The target was a peptidoglycan-binding protein from an Alphaproteobacteria bacterium.

Target sequence: MRTDWDKAIEFVLKMEGEYTLDPDDPGGETMYGISKKAYPSINIKSLTIDEAKAIYLRDYWIPCNCDDLPTAFAVCVFDTAVNMGTGKAKRMLQMALDVEVDGIIGSETLSAASRAGRSRVRKYLALRLAEYARIMATNINLLKYSLNWSYRVLHLMDTVN

Starting nanobody sequence (numbered sequentially): QVQLVESGGGLVQAGGSLRLSCAASGSSFSKYNIGWYRQAPGKQRDFLAVITNKGKAHYADSVKGRFTISRDNAKNTAYLQMNSLKVEDTAVYYCAAIDQQFPPEEYWGQGTQVTVSS

The two are predicted to dock like this:
């Protein structure tokens, strides 16, 4: 049986791919999207997919309260947390829901998410695109990723639609 | 702060079952996520299962369908029911309590040996 976690982690792993070492990537070498900068004690080159899934579950899925969110938000928030960090992902959800933006996914945020329709999911993804534009304006070297980032948001919309 | 003690390990024949317990001392057991891990000699510690403070369980693919994690907050105890045991399940089994506050903190038990014979 396919859970929300199964759907979300499958998407992330598809988007992150396997081993890379991009000199322009401030995270350094990565495997399954797990970077040496974020996890300096991990041997990235030998990281298994099961180890990567365990890291994503512990450090992204659970801290973002994704088990308590409706499916579309759970997948969107999880993928955004993987890409931009858990704090931004949670605050962006609160902005999309027009609730207090404090980064704490509590009863007010969860209630708003349960009542929200597709327009709020689209707003979440629009806010994510706006954040990419801000990031590229701050660091022009990242402009080369703009097409990949756009594709990721479009695939995410297809996945949660 | 929390202290954890695992129990229920031992020798079992392949195909058999064991139930591990993770007993917590101290207050606030209900706030922690509880995880089970194992480590075979010469290998890294593997994640097996976690149950969140709201009771949602997640499993590693290698044990899904054979292992079940549960918790009883009234008894300050978490459990790992292990069925259809295989020789490759032989390891020291550890529980961990995970505080989701920032920074997250982990508290570990001492481990209990599980040996599966053919």
């Amino acid at each position: 049986m396919r859970t929300d976690w199964d759907k979300a982690i499958e998407f992330v792993l598809k988007m992150e791919g396997e081993y890379t070492l991009d000199p322009d990537d401030p995270g350094g070498e990565t495997m399954y999207g797990i970077s040496k900068k974020a996890y300096p004690s991990i041997n990235i080159k030998s990281l298994t997919i099961d180890e990567a899934k365990a890291i994503y579950l512990r450090d992204y899925w659970i801290p973002c309260n994704c088990d308590d969110l409706p499916t579309a938000f759970a997948v969107c928030v999880f993928d955004t947390a993987v890409n931009m960090g858990t704090g931004k992902a949670k605050r962006m959800l609160q902005m999309a829901l027009d609730v207090e933006v404090d980064g704490i996914i509590g009863s007010e945020t969860l209630s708003a998410a349960s009542r929200a329709g597709r327009s709020r999911v689209r707003k979440y993804l629009a806010l994510r695109l706006a954040e990419y534009a801000r990031i590229m304006a701050t660091n022009i070297n990242l402009l080369k990723y703009s097409l990949n980032w756009s594709y990721r948001v479009l695939h995410l919309m297809d996945t949660v639609n | 702060q929390v202290q954890l003690v695992e129990s229920g390990g031992g020798l079992v024949q392949a195909g058999g079952s064991l139930r591990l317990s993770c007993a917590a001392s101290g207050s606030s057991f209900s706030k922690y996520n509880i995880g089970w891990y194992r480590q075979a000699p010469g290998k890294q510690r593997d994640f097996l299962a976690v149950i969140t403070n709201k009771g949602k369980a997640h499993y590693a693919d290698s044990v899904k369908g054979r292992f079940t994690i549960s918790r009883d907050n009234a008894k300050n105890t978490a459990y790992l029911q292990m069925n259809s045991l295989k020789v490759e399940d032989t390891a020291v089994y550890y529980c961990a309590a995970i505080d989701q506050q920032f920074p997250p903190e982990e508290y570990w038990g001492q481990g209990t040996q599980v040996t599966v014979s053919s």

All structures and outcomes reported here were computed rather than measured, and remain unverified predictions.

## Design 1: H58D/Q100R

In the starting binder, H58 (CDR2) lay against target W5 and L57 and hydrogen-bonded to target D67, while Q100 (CDR3) contacted target I62. In the H58D/Q100R variant, binding was predicted to be far weaker, and the starting design remained the current lead. No reliable complex emerged. An aspartate might repel target D67, but the two substitutions could not be assessed separately.

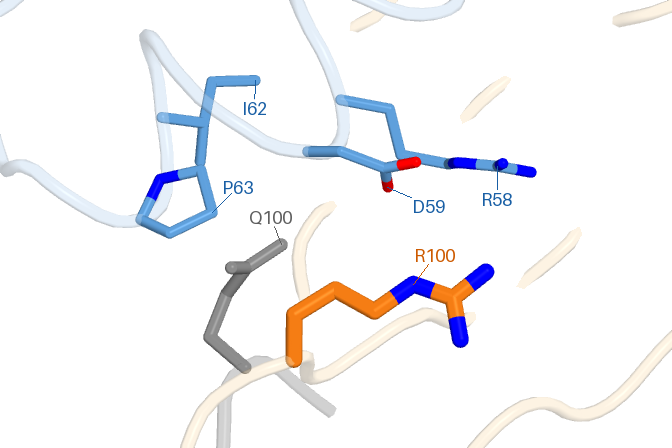
Q100R overlaid on the earlier pose near target R58, D59, I62 and P63, with the old side chain gray, the new one orange and target residues blue. Each close-up shows one of several predicted models, with close polar atoms joined by dashes; a bond that most other predictions lack is treated as absent in the text.

## Design 2: P104G

Binder P104 (CDR3) had no persistent contact with the target. The P104G mutant was classified as strongly affinity-enhancing in the prediction and became the current lead. The glycine made no lasting contact either, but binder Q100 gained a hydrogen bond to the backbone of target I62, and binder P103 now met target P63. Replacing the rigid proline probably let the loop settle against the target.

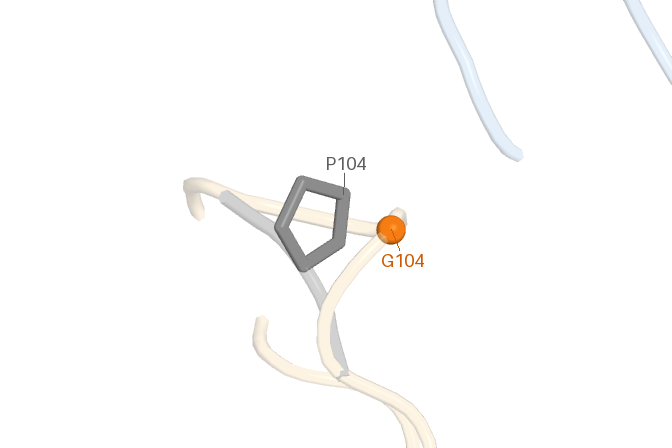
P104G, with no target residue close enough to be drawn.

## Design 3: Q100Y

Binder Q100 touched target I62 and hydrogen-bonded to its backbone. The bottom line on Q100Y was much poorer predicted binding than in the current lead. Tyrosine lay against target R58, I62 and P63, but the hydrogen bond disappeared, as did the contacts of binder T52 with I62 and binder P103 with P63. The bulky ring may have displaced its neighbours.

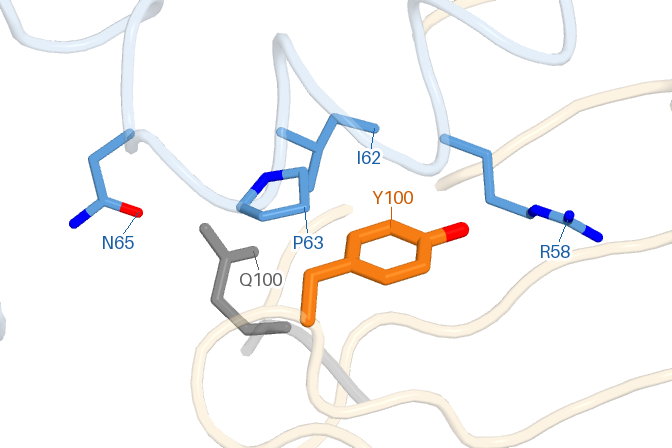
Q100Y beside target R58, I62, P63 and N65.

## Design 4: T52Y

Binder T52 (CDR2) rested against target I62. In the T52Y variant, predicted binding fell far below that of the current lead. No dependable binding geometry was found, perhaps because an aromatic ring did not fit the space occupied by threonine.

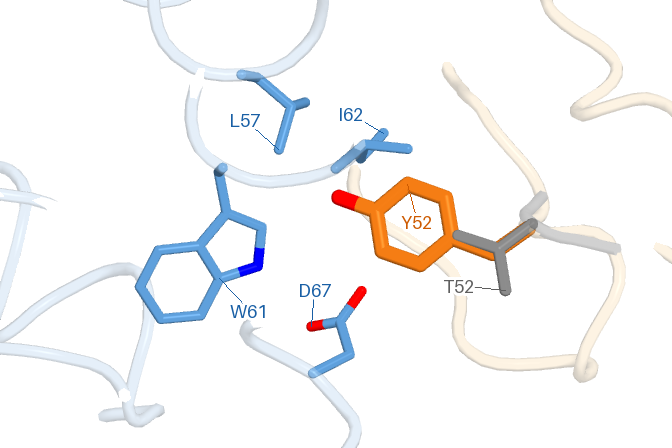
T52Y overlaid on the earlier pose near target L57, W61, I62 and D67.

## Design 5: T52L

Leucine next replaced the binder threonine adjoining target I62. T52L was predicted to be strongly affinity-reducing and was not retained. The complex could not be modelled with confidence, suggesting that matching the hydrophobicity of isoleucine was insufficient here.

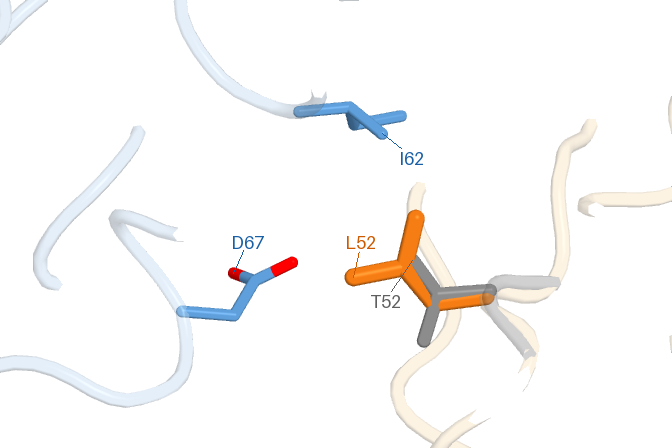
T52L overlaid on the earlier pose near target I62 and D67.

## Design 6: K56W/P103I

Binder K56 (CDR2) contacted target D67, and binder P103 (CDR3) lay against target R58, D59 and P63. The net result of K56W/P103I was much poorer predicted binding than in the current lead, with no well-defined complex. The pair removed both a positive charge near an aspartate and a backbone constraint, and either might have mattered.

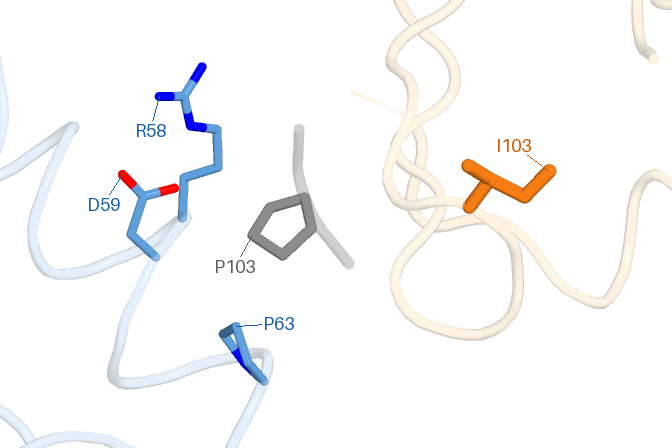
P103I overlaid on the earlier pose near target R58, D59 and P63.

## Design 7: T52R

Binder T52, in contact with target I62, was changed to arginine. In this variant, association was expected to be far weaker than in the current lead, and the binder's placement was uncertain. Although target D67 was nearby, a long, charged side chain apparently suited this site poorly.

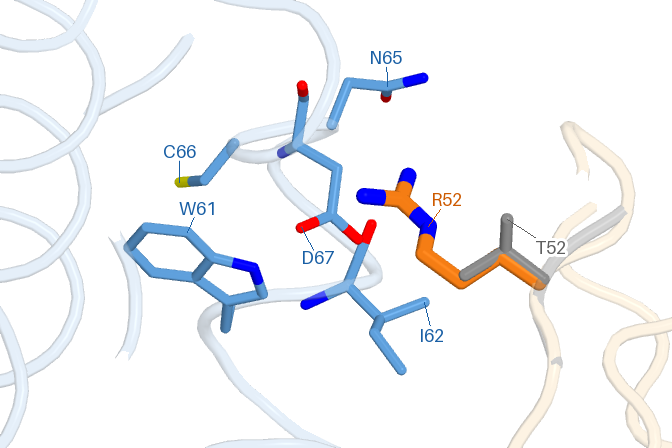
T52R overlaid on the earlier pose near target W61, I62, N65, C66 and D67.

## Design 8: K56S

The binder lysine lying against target D67 was shortened to serine. K56S was classified as affinity-reducing in the prediction and was not carried forward. Serine still reached D67, but binder P103 lost contact with target P63. The positive charge may have helped position the binder beside the acidic target residues D67 and D68.

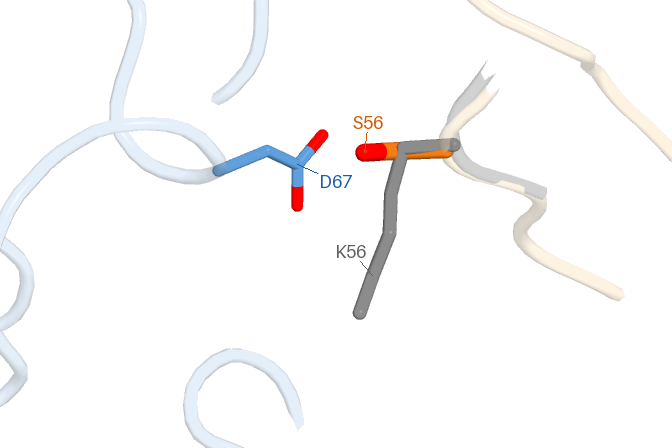
K56S beside target D67.

## Design 9: T52M

Methionine was introduced at binder T52, next to target I62. The upshot of T52M was much poorer predicted binding than in the current lead. No trustworthy complex was obtained, so even a flexible, unbranched side chain seemed unable to stand in for threonine.

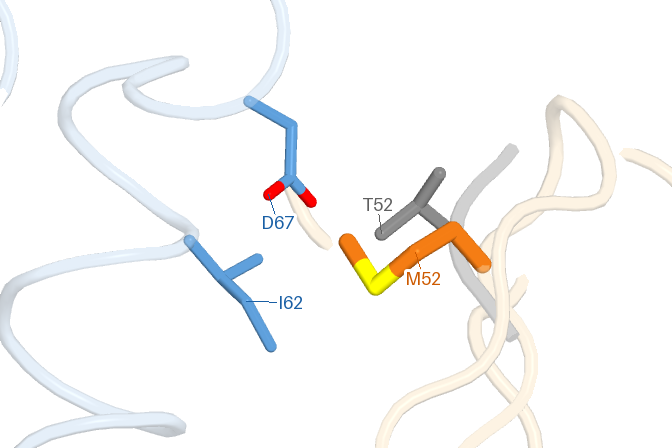
T52M beside target I62 and D67.

## Design 10: K56W

Binder K56, which touched target D67, was changed to tryptophan with P103 left intact. In the K56W variant, modelled binding was far weaker than in the current lead, and no reliable pose emerged. Like serine, tryptophan lacked the charge, and its bulk probably added a further penalty. K56W alone could therefore account for design 6, leaving the effect of P103I unknown.

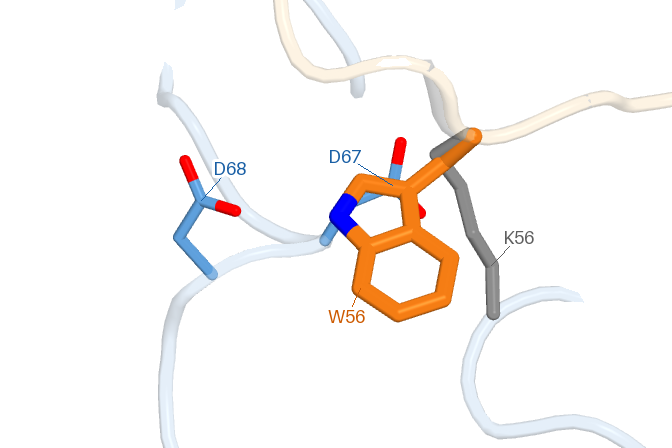
K56W overlaid on the earlier pose near target D67 and D68.

## Design 11: T52V

Valine, nearly identical to threonine in shape, replaced binder T52 against target I62. This mutant was predicted to be strongly affinity-reducing and was set aside, having given no convincing complex. Size alone thus could not explain the results at this position. The threonine hydroxyl may have supported the shape of CDR2, although the contacts with the target did not reveal its role.

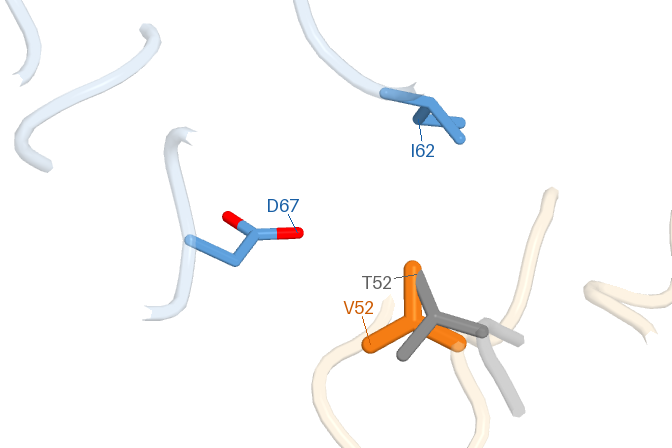
T52V beside target I62 and D67.

## Design 12: E106L

Binder E106 (CDR3) formed a salt bridge with target R58. The bottom line on E106L was improved predicted binding, and it joined P104G in the current lead. Leucine lay against R58, and the backbone of binder P103 gained a hydrogen bond to that arginine, while binder Q100 lost its bond to the target I62 backbone. Nonpolar packing and the new hydrogen bond plausibly outweighed the salt bridge, since exposed ion pairs often contribute little.

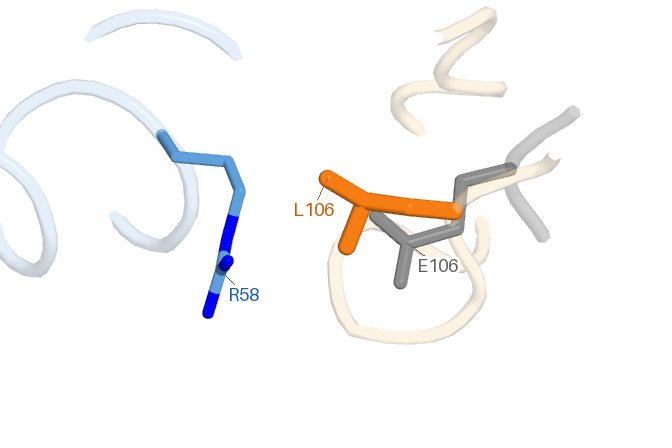
E106L beside target R58.

## Design 13: A57I/I98M

Binder A57 (CDR2) had no persistent target contact, whereas binder I98 (CDR3) touched target R58. In the A57I/I98M variant, binding was predicted to be far weaker than in the current lead. I57 stayed clear of the target and M98 still met R58, but binder P103 lost its hydrogen bond to R58 and its packing against target R58 and D59. CDR3 may have shifted, though neither substitution was isolated as the cause.

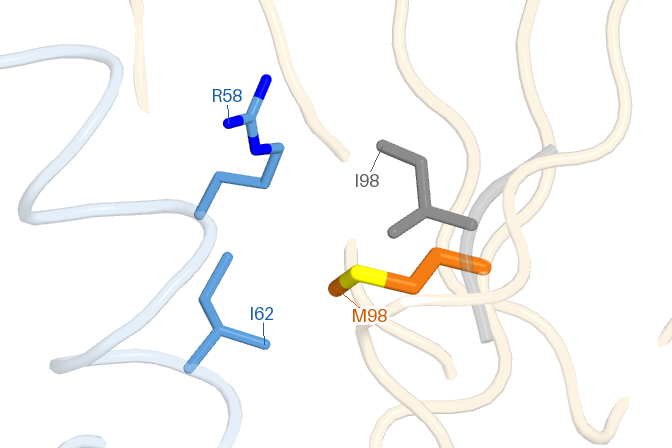
I98M beside target R58 and I62.

## Design 14: K54R/K56R

Binder K54 (CDR2) formed a salt bridge with target D68, and binder K56 contacted target D67. K54R/K56R was classified as roughly affinity-neutral in the prediction, and the current lead was unchanged. Both arginines formed salt bridges with D68, R54 also packed against it, and R56 kept the D67 contact. Binder Q100 gained a hydrogen bond to target N65. Conserving the charges seemed to suit this acidic patch, but the added contacts brought no evident gain.

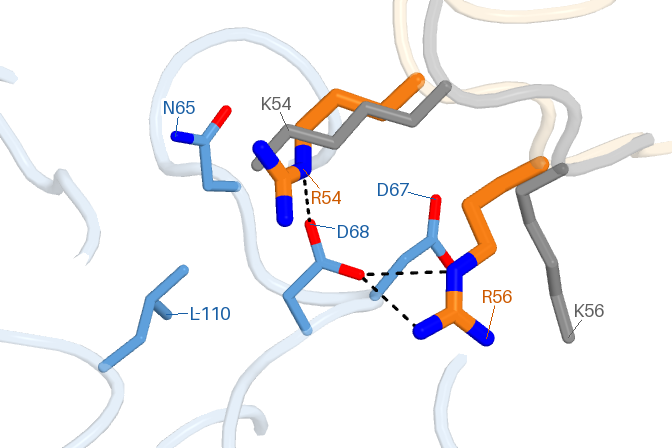
K54R/K56R beside target N65, D67, D68 and L110.

## Design 15: K54R/Q100N

Binder K54 was paired with target D68, and binder Q100 touched target I62 and P63. The net result of K54R/Q100N was improved predicted binding, and both substitutions entered the current lead. R54 kept the salt bridge and added packing against D68, while N100 contacted only P63. The shorter amide may have fitted more easily, consistent with the poor showing of tyrosine there, but neither substitution was tested alone.

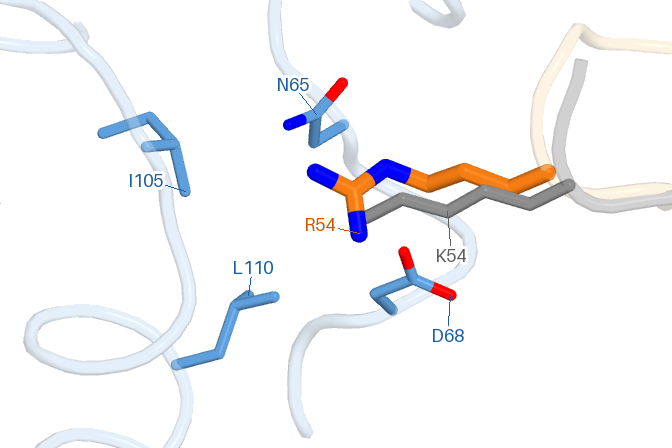
K54R beside target N65, D68, I105 and L110.

## Design 16: P103Y

Binder P103 lay against target R58, D59 and P63, with its backbone hydrogen-bonded to R58. In the P103Y variant, predicted binding was far weaker than in the current lead, and no reliable complex was found. The compact proline ring probably both fitted this surface and held the loop in shape.

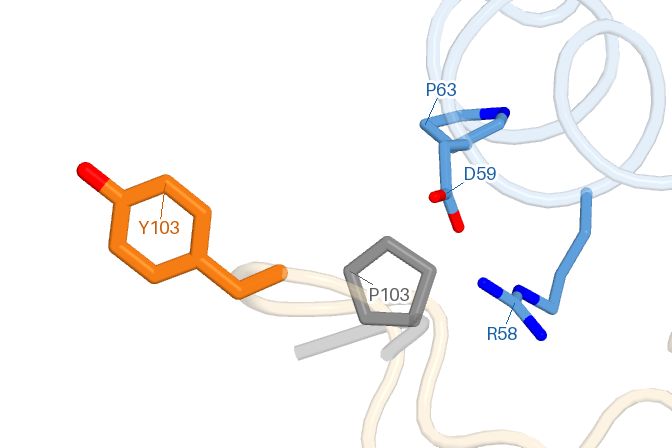
P103Y overlaid on the earlier pose near target R58, D59 and P63.

## Final design and target preferences

The best design was design 15, carrying K54R/Q100N/P104G/E106L. Its interface was modelled with confidence, and its predicted binding was far stronger than that of the starting nanobody.

Final sequence: QVQLVESGGGLVQAGGSLRLSCAASGSSFSKYNIGWYRQAPGKQRDFLAVITNRGKAHYADSVKGRFTISRDNAKNTAYLQMNSLKVEDTAVYYCAAIDNQFPGELYWGQGTQVTVSS

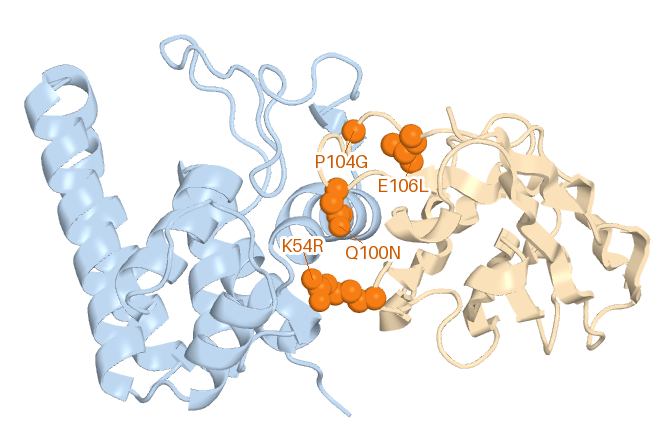
The final complex, with the target pale blue, the binder pale orange and side chains that differ from the start shown as orange spheres.

The predictions favored a CDR3 fitted closely around target R58, D59 and P63. This involved binder P103, a flexible glycine at 104, nonpolar I98 and L106 against the arginine, and a modest amide side chain at 100. In CDR2, they favored threonine at 52, which met target I62 together with binder V50, and positive side chains at 54 and 56 facing target D68 and D67.

Binder H58 retained its contacts with target W5, L57 and D67, but was never varied alone. In the framework, F47 lay against target A54 and L57, and D61 paired with target K53. Binder D46 and D61 also sat near the like charges of target E51 and D50, respectively. None of these framework positions was tested.

The predictions argued against replacing binder T52, even with valine, against removing the positive charge at 56, and against bulky aromatic residues at 56, 100 or 103.